Biochemist: This site on the pilus assembly protein PilZ, from Pseudomonadota, combines nonpolar patches that need covering with a strand edge that needs hydrogen-bond partners. How does an 87-residue minibinder satisfy both?

The target is: MNGLPTDPNAPPGLPTTPQAPRPSVLSLAIKEKAALYAAYMPFLKNGGMFVPTNKPYKIGDEIYLILSLMDDPNKYPIAGKVAWITPAGANNNKAQGIGVHFPADETGQRAKLRIEEILGAALRSSRATHTL

The starting binder is: SEEELERLKEELKEEQRKQLKALISFAKESGGFNTSIIIVEDVEDDVKEKVVRIKSEEDLIDFFFRARSFMAQQLLQFLEKKLEENQ

Backbone model:
């Protein structure tokens, strides 16, 4: 064990730099296809997820998102970024949140592919929407 | 003109309503609206669990619009720019 922390009061963890800003970690569990369909944003180039949250985020903030999908035993870690913010005070105060854009790397692509596998079968039972 | 912009905004809203109707039809075929989304936020030392419930068609509609609010804003800005170029 030559990995003792330099500061005995510092918590152990993933020690790269103790001063580096850490991204927010969000775990998101979605167990129904309808909720996944509503939260998934296929119109983004790499895909994205809407995450309801009351915490104050800014566009460009890094989010480490861990997805649990349906009965899939895998977890899908995603190093995403806040792409937009839905404020609480618009015409509807129920849901405020953030849109997390998936990265173009393999982790983002795996999550995007898995989500679209789940939803693609479900989309075939109705006519596809003719979107922009 | 502002009148033309307002008509384009109405067309955008109608397009979103058509997408929403397709979503609702899909959700009804899939067995519904009765679900929850579990969120665990770990921001620094603050760990919170939040449960967002979708229990009705109204809840799903609200969630859908909140999730897609960015797209509507981007489309409106694009249309406004296009109208200025045609003036």

Structural biologist: We can compare each variant with the baseline, the best design so far. All structures and outcomes here are computed, with no experimental support.

Biochemist: Consider p.Gln19Gly, in the binder's first helix, where glutamine has no steady target contact. Does it raise, lower or preserve binding?

Structural biologist: It lowers predicted binding, and the pose is uncertain. Glycine can loosen a helix, but the contacts offer no explanation.

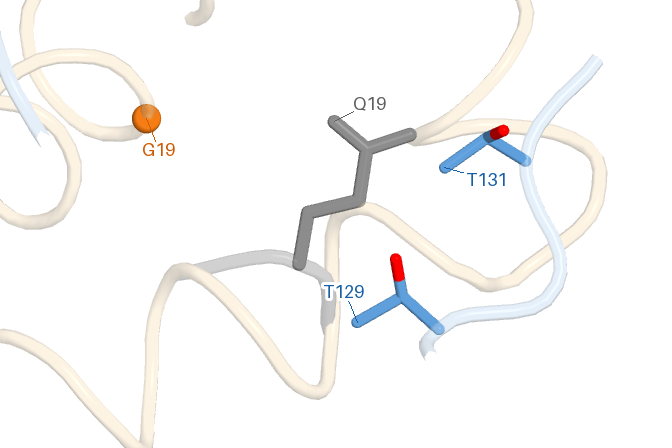
The p.Gln19Gly variant is overlaid on the baseline pose near target Thr129 and Thr131, with the old side chain gray, the new residue orange and target residues blue. In every panel, a dashed line is a polar contact in that particular model; the discussion ignores those that don't recur across predictions.

Biochemist: Binder Ser30, in that helix, also lacks a steady partner. Verdict on p.Ser30Glu?

Structural biologist: Neutral, as modelled. Glutamate finds no partner either, although binder Arg66 now meets target Lys94. The baseline stays.

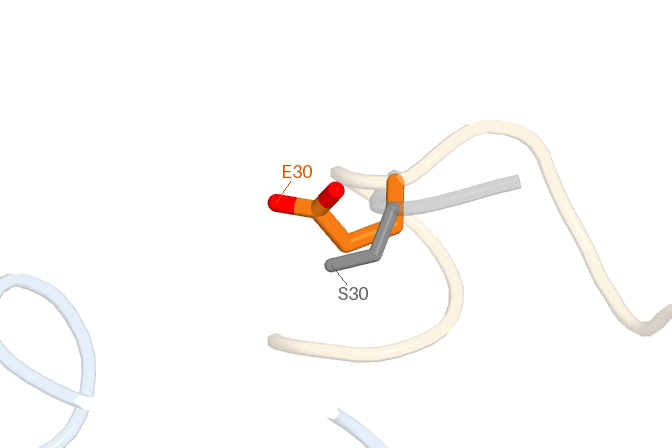
The p.Ser30Glu site is shown, with no target residue close enough to draw.

Biochemist: On the binder's first strand, Thr35 touches target Glu32 and Val43 grazes target Ser24. In its second helix, Arg66 hydrogen-bonds to target Thr86 and Pro87, and Arg68 to the target backbone at Tyr37, Ala38 and Tyr40. True or false: p.Thr35Leu + p.Val43Asp + p.Arg66His + p.Arg68Ser binds less tightly than the baseline.

Structural biologist: True, by prediction, and no reliable pose emerges. Losing the arginines' hydrogen bonds may matter, but no mutation is isolated.

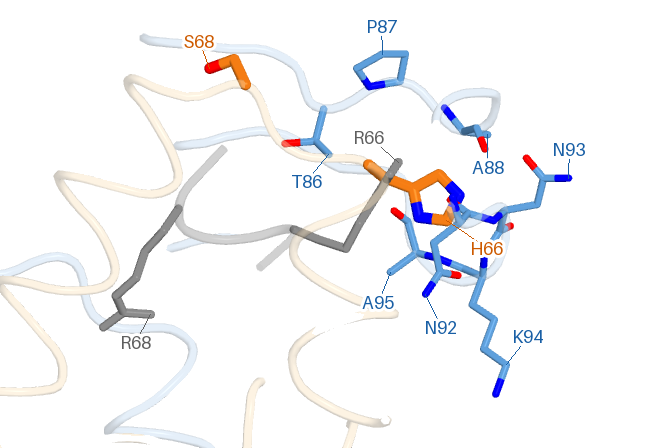
Mutations p.Arg66His + p.Arg68Ser are overlaid on the baseline pose near target Thr86, Pro87 and Ala95.

Biochemist: Binder loop residue Gly32 has no steady contact, while Val40 pairs backbones with target Ser27. Would p.Gly32Val + p.Val40Gln + p.Arg66Leu + p.Arg68Tyr, which also replaces those hydrogen-bonding arginines, strengthen binding?

Structural biologist: No, it is expected to weaken, with the placement unresolved. Leucine and tyrosine cannot reproduce arginine's array of donors, though any of the four mutations could be responsible.

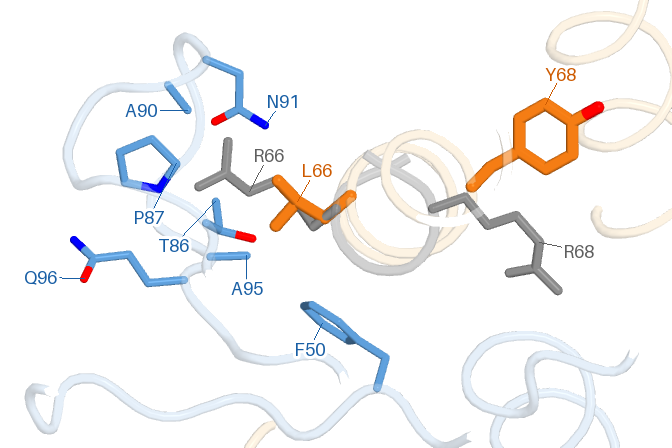
Mutations p.Arg66Leu + p.Arg68Tyr appear with target Phe50, Thr86 and Pro87.

Biochemist: Binder Asp42 pairs backbones with target Val25, Asp46 forms a salt bridge to target Lys55, and Asp62 brushes target Ala95. Is the binder improved by p.Asp42Glu + p.Asp46Glu + p.Asp62Gly + p.Arg68Glu?

Structural biologist: It appears not; computed binding worsens, without a dependable pose. Glutamate at 68 cannot donate hydrogen bonds to backbone carbonyls, one possible cause among several.

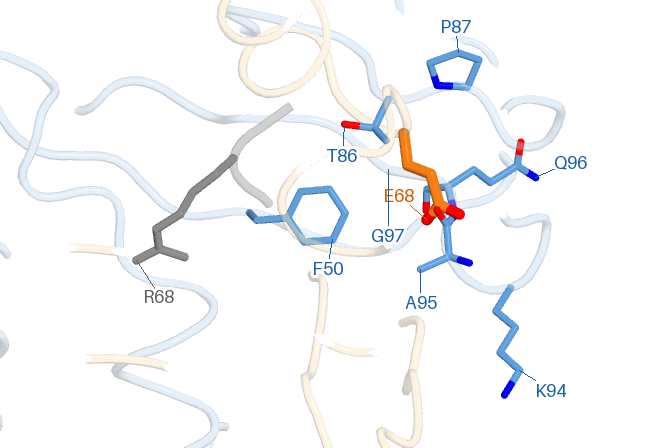
Mutation p.Arg68Glu is overlaid on the baseline pose near target Phe50, Thr86 and Gln96.

Biochemist: Consider p.Asp62Asn alone, at that light second-helix contact with target Ala95. Does binding rise, fall or hold?

Structural biologist: It roughly holds in the prediction, though the pose is doubtful. The charge may be dispensable. We keep the starting design.

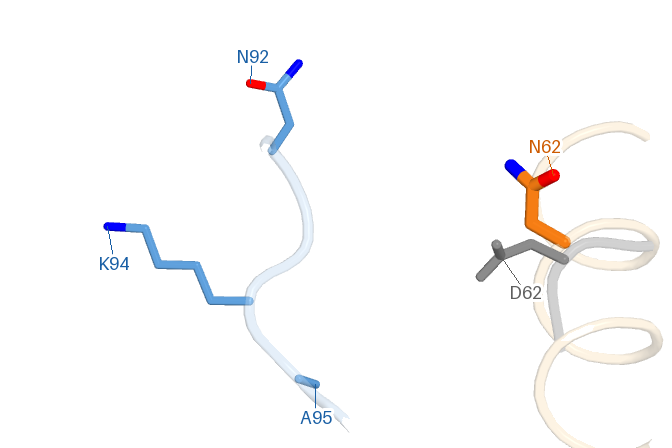
Mutation p.Asp62Asn appears with target Asn92, Lys94 and Ala95.

Biochemist: Phe26, in the binder's first helix, rests against target Lys33, Ala34 and Ala122. Verdict on p.Phe26Leu?

Structural biologist: Beneficial, as predicted, and it becomes the baseline. Leucine keeps those partners and adds target Tyr37. Binder Glu29 gains a salt bridge to target Lys33, Ser30 a hydrogen bond to target Glu32, and Phe64 contact with target Ala38. A smaller hydrophobic side chain may let the helix settle better.

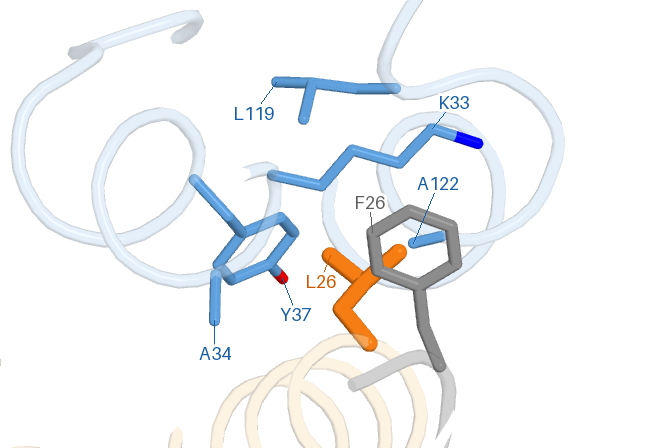
Mutation p.Phe26Leu appears near target Lys33, Ala34, Tyr37 and Ala122, with the old binder overlaid on the new pose.

Biochemist: True or false: p.Leu26Trp, replacing that leucine against target Ala34 and Tyr37, loosens binding.

Structural biologist: True; predicted binding is far weaker, with no trustworthy pose. The indole is probably too bulky for a space that favors leucine over phenylalanine.

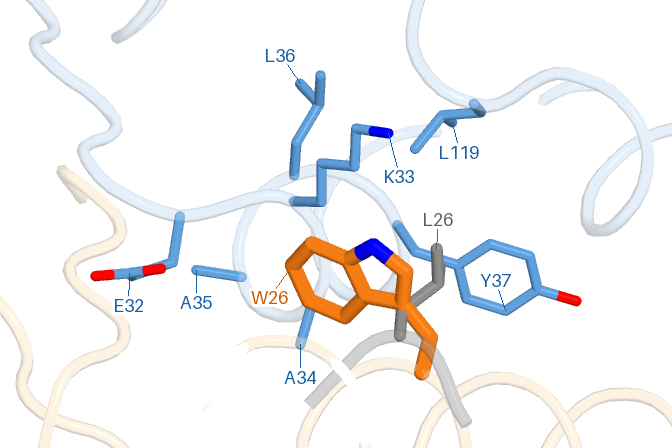
Mutation p.Leu26Trp is overlaid on the baseline pose near target Lys33, Ala34 and Tyr37.

Biochemist: A turn away, binder Leu23 lies against target Ala34, Tyr37 and Ala38. With p.Leu23Lys, would binding get stronger?

Structural biologist: No, modelled binding weakens greatly. The placement is uncertain, but burying a charge in that nonpolar patch is likely costly.

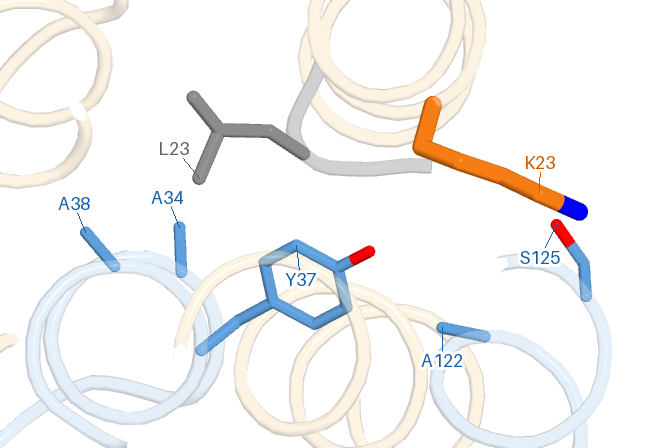
Mutation p.Leu23Lys is overlaid on the baseline pose near target Ala34, Tyr37 and Ala38.

Biochemist: Binder Ala22 touches target Tyr37, and Phe64 touches target Ala38. Binder Ile38 and Ile39 only skim the target strand from Ser27 to Ala29. Is p.Ala22Asn + p.Ile38Glu + p.Ile39Val + p.Phe64Tyr an improvement?

Structural biologist: It appears so computationally, and all four carry forward. Asn22 hydrogen-bonds to target Tyr37. Glu38 pairs backbones with target Ala29 and forms a salt bridge to target Lys31. Val39 nestles against target Val51 and Pro52, while Tyr64 retains target Ala38. Binder Glu29 loses its salt bridge as binder Asp46 regains its own. A better strand fit may help, but the credit cannot be divided.

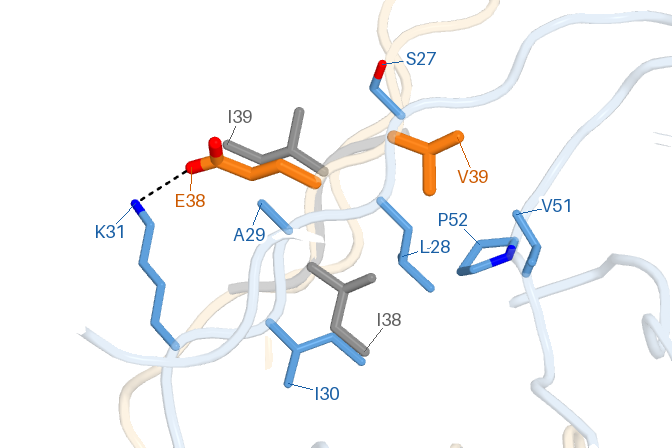
Mutations p.Ile38Glu + p.Ile39Val appear with target Ala29, Lys31, Val51 and Pro52.

Biochemist: Consider p.Gln19Gly on this baseline, where glutamine grazes target Tyr37. Does it raise, lower or preserve binding?

Structural biologist: It raises predicted binding greatly and joins the baseline. Glycine itself hardly touches target Tyr37, but binder Glu15 now hydrogen-bonds to that tyrosine. Binder Leu12 and Glu15 reach target Phe43, which binder Met71 leaves. Perhaps removing the side chain lets the helix lie closer. The same mutation hurts the starting design, so its benefit seems to depend on the intervening changes.

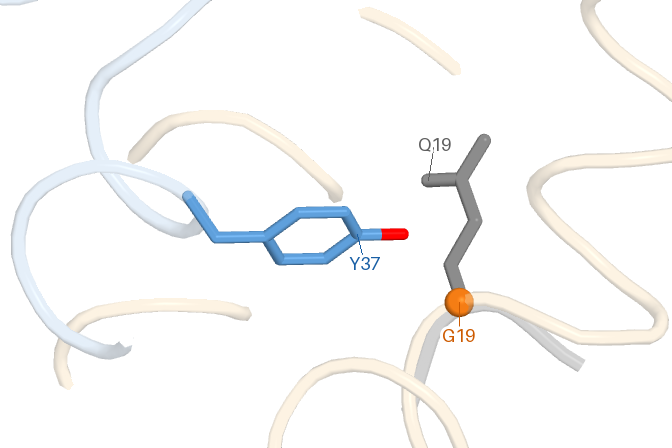
Mutation p.Gln19Gly appears beside target Tyr37.

Biochemist: Binder Val40 pairs backbones with target Ser27. Verdict on p.Val40Asn?

Structural biologist: Strongly detrimental in the model. The pairing survives, but binder Glu15 and Glu41 lose hydrogen bonds to target Tyr37 and Tyr57, respectively, amid other shifts. Beta-branched valine probably holds the strand's shape better.

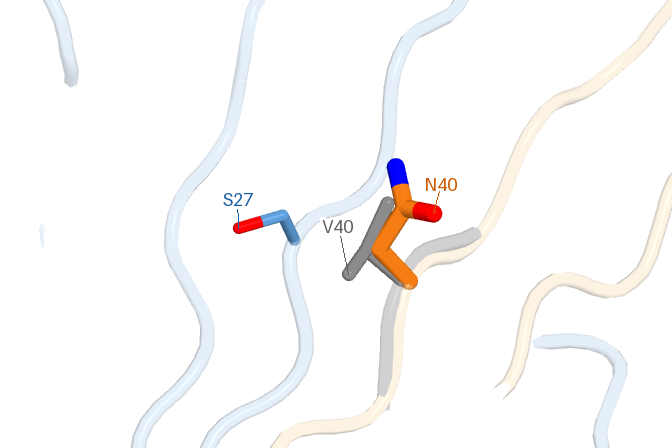
Mutation p.Val40Asn appears beside target Ser27.

Biochemist: Binder Leu26 sits among target Lys33, Ala34, Tyr37, Ala122 and Leu123. Thr35 touches target Glu32, Glu41 hydrogen-bonds to target Thr53 and Tyr57, and Ala72 meets target Phe43. True or false: p.Leu26Ala + p.Thr35Phe + p.Glu41His + p.Ala72Asp binds less tightly.

Structural biologist: True, far less tightly by prediction, and the pose is unsettled. Alanine may underfill leucine's space, and aspartate may suit the aromatic ring poorly, but neither effect is isolated.

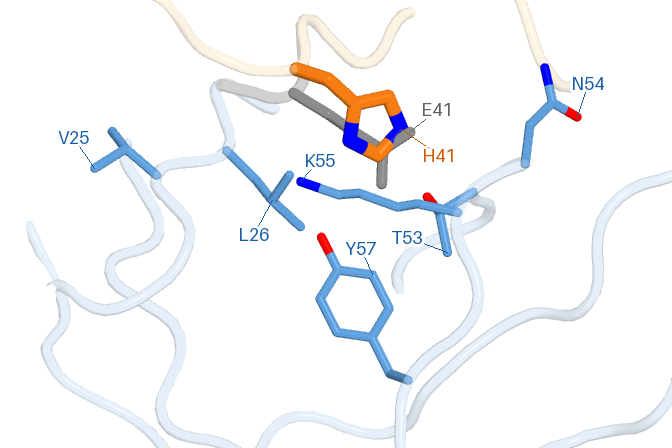
Mutation p.Glu41His appears with target Thr53, Lys55 and Tyr57.

Biochemist: Binder Glu15 hydrogen-bonds to target Tyr37 and leans on target Phe43. If the binder carried p.Glu15Lys, would binding strengthen?

Structural biologist: No, it is expected to weaken sharply. Lysine merely brushes target Thr131, and binder Leu12 and Ala72 lose target Phe43. Lysine cannot accept the tyrosine's hydrogen bond, which may help position this helix.

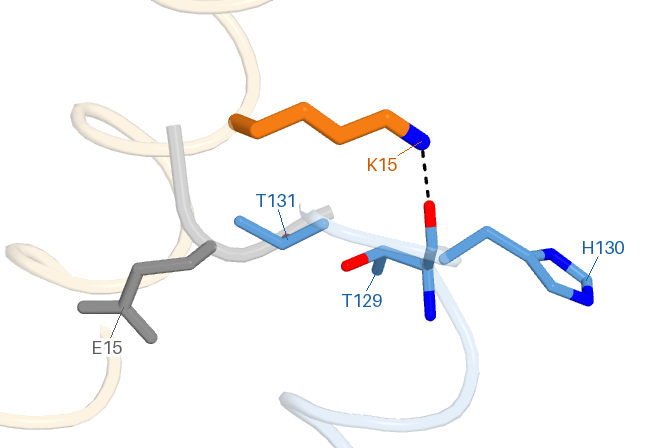
Mutation p.Glu15Lys appears near target Thr129, His130 and Thr131, with the old binder overlaid on the new pose.

Biochemist: Met71, in the binder's second helix, contacts target Met41, Leu44 and Trp84. Is the binder improved by p.Met71Leu?

Structural biologist: It appears not; computed binding is much worse. Leucine keeps target Trp84 but trades target Met41 and Leu44 for Phe43, and binder Glu15 loses its contacts. Methionine's unbranched reach seems important.

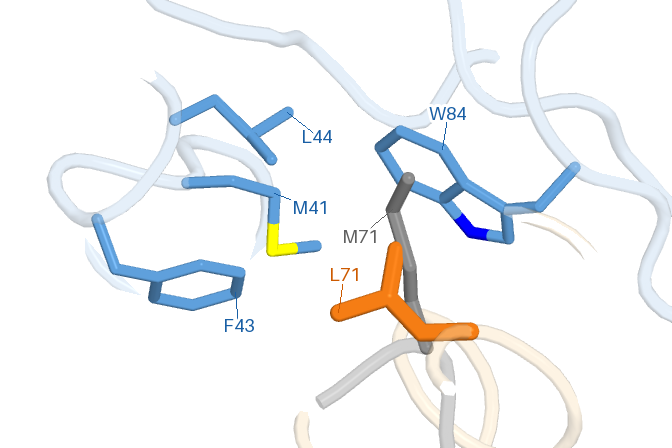
Mutation p.Met71Leu appears with target Met41, Phe43, Leu44 and Trp84.

Biochemist: Consider p.Met71Val, at the same nonpolar cluster. Does binding rise, fall or hold?

Structural biologist: It falls steeply in the prediction. Valine likewise touches only target Phe43 and Trp84, and binder Glu15 again disengages. Hydrophobicity alone appears insufficient here.

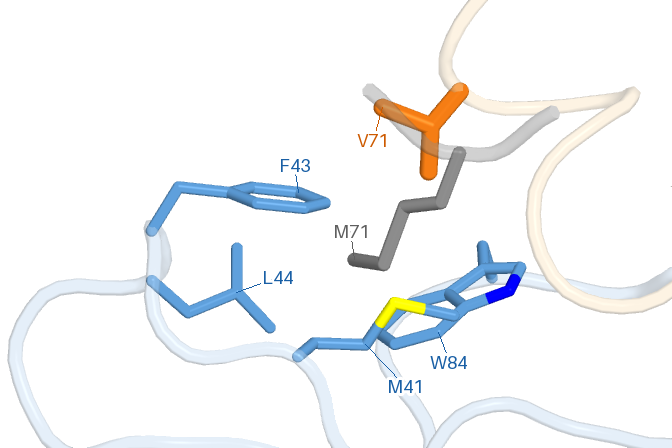
Mutation p.Met71Val appears with target Met41, Phe43, Leu44 and Trp84.

Biochemist: Binder Arg66 touches target Ala95, and its backbone hydrogen-bonds to target Thr86. Verdict on p.Arg66Lys?

Structural biologist: Very detrimental, as modelled. Lysine holds no steady contact, and binder Leu12 and Glu15 lose interactions too. Since the charge is unchanged, arginine's length or flat guanidinium group probably matters.

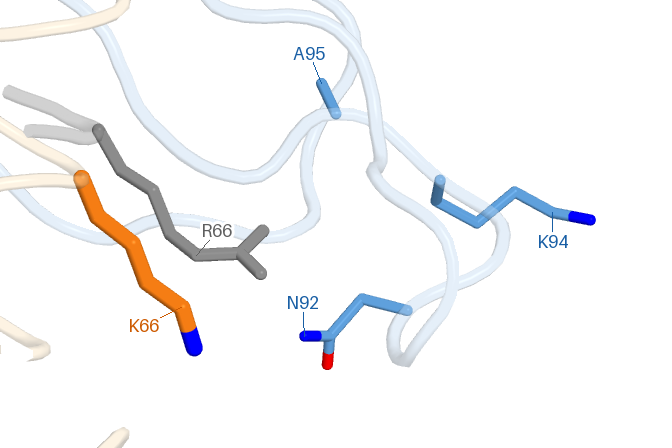
Mutation p.Arg66Lys appears with target Asn92, Lys94 and Ala95.

Biochemist: Binder Leu8 and Glu15 touch target Phe43, with Glu15 also bonding to target Tyr37. Binder Asp59 forms a salt bridge to target Lys94, and Gln74 meets target Trp84. True or false: p.Leu8Ile + p.Glu15Leu + p.Asp59Arg + p.Gln74Arg weakens binding.

Structural biologist: True; predicted binding is far weaker, with no credible pose. Removing a hydrogen-bond acceptor and putting arginine opposite lysine are plausible causes, though inseparable here.

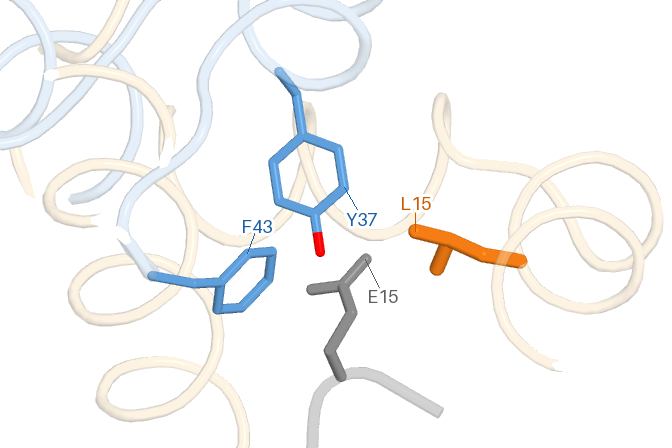
Mutation p.Glu15Leu is overlaid on the baseline pose near target Tyr37 and Phe43.

Biochemist: Which design is best overall?

Structural biologist: The one carrying p.Gln19Gly + p.Ala22Asn + p.Phe26Leu + p.Ile38Glu + p.Ile39Val + p.Phe64Tyr. It is predicted to bind far better than the start, with a confidently modelled interface.

Its sequence is: SEEELERLKEELKEEQRKGLKNLISLAKESGGFNTSIEVVEDVEDDVKEKVVRIKSEEDLIDFYFRARSFMAQQLLQFLEKKLEENQ

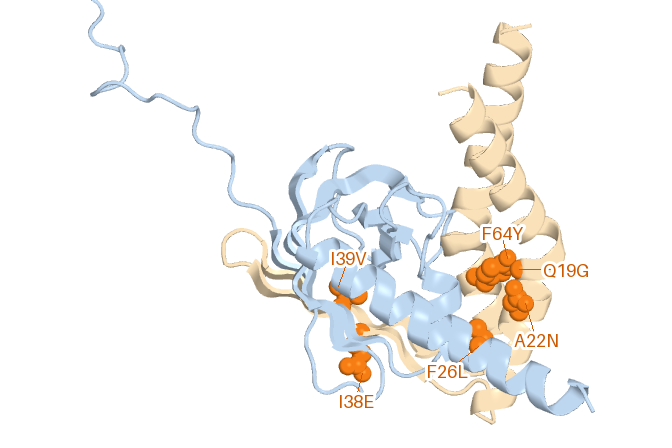
The final complex shows the target in pale blue and the binder in pale orange, with side chains that differ from the start as orange spheres.

Biochemist: So what does this target want from a binder?

Structural biologist: The predictions favor a first helix fitted closely to target Tyr37 and Phe43. That means leucines at binder positions 23 and 26, an acceptor such as Glu15, and Gly19 once the other retained mutations are present. Along the target's strand edge, they favor backbone pairing through binder residues 38, 40 and 42, with valine at 40. Binder Asn22, Glu38, Val39 and Tyr64 are supported only as a group.

In the binder's second helix, they favor Arg66 beside target Thr86 and flexible Met71 reaching target Met41, Leu44 and Trp84. Binder Arg68 donates hydrogen bonds to the target backbone and seems worth keeping, though it is never changed alone. They argue against lysine at 15, 23 or 66, large aromatic rings at 26, asparagine at 40, and shorter, branched side chains at 71.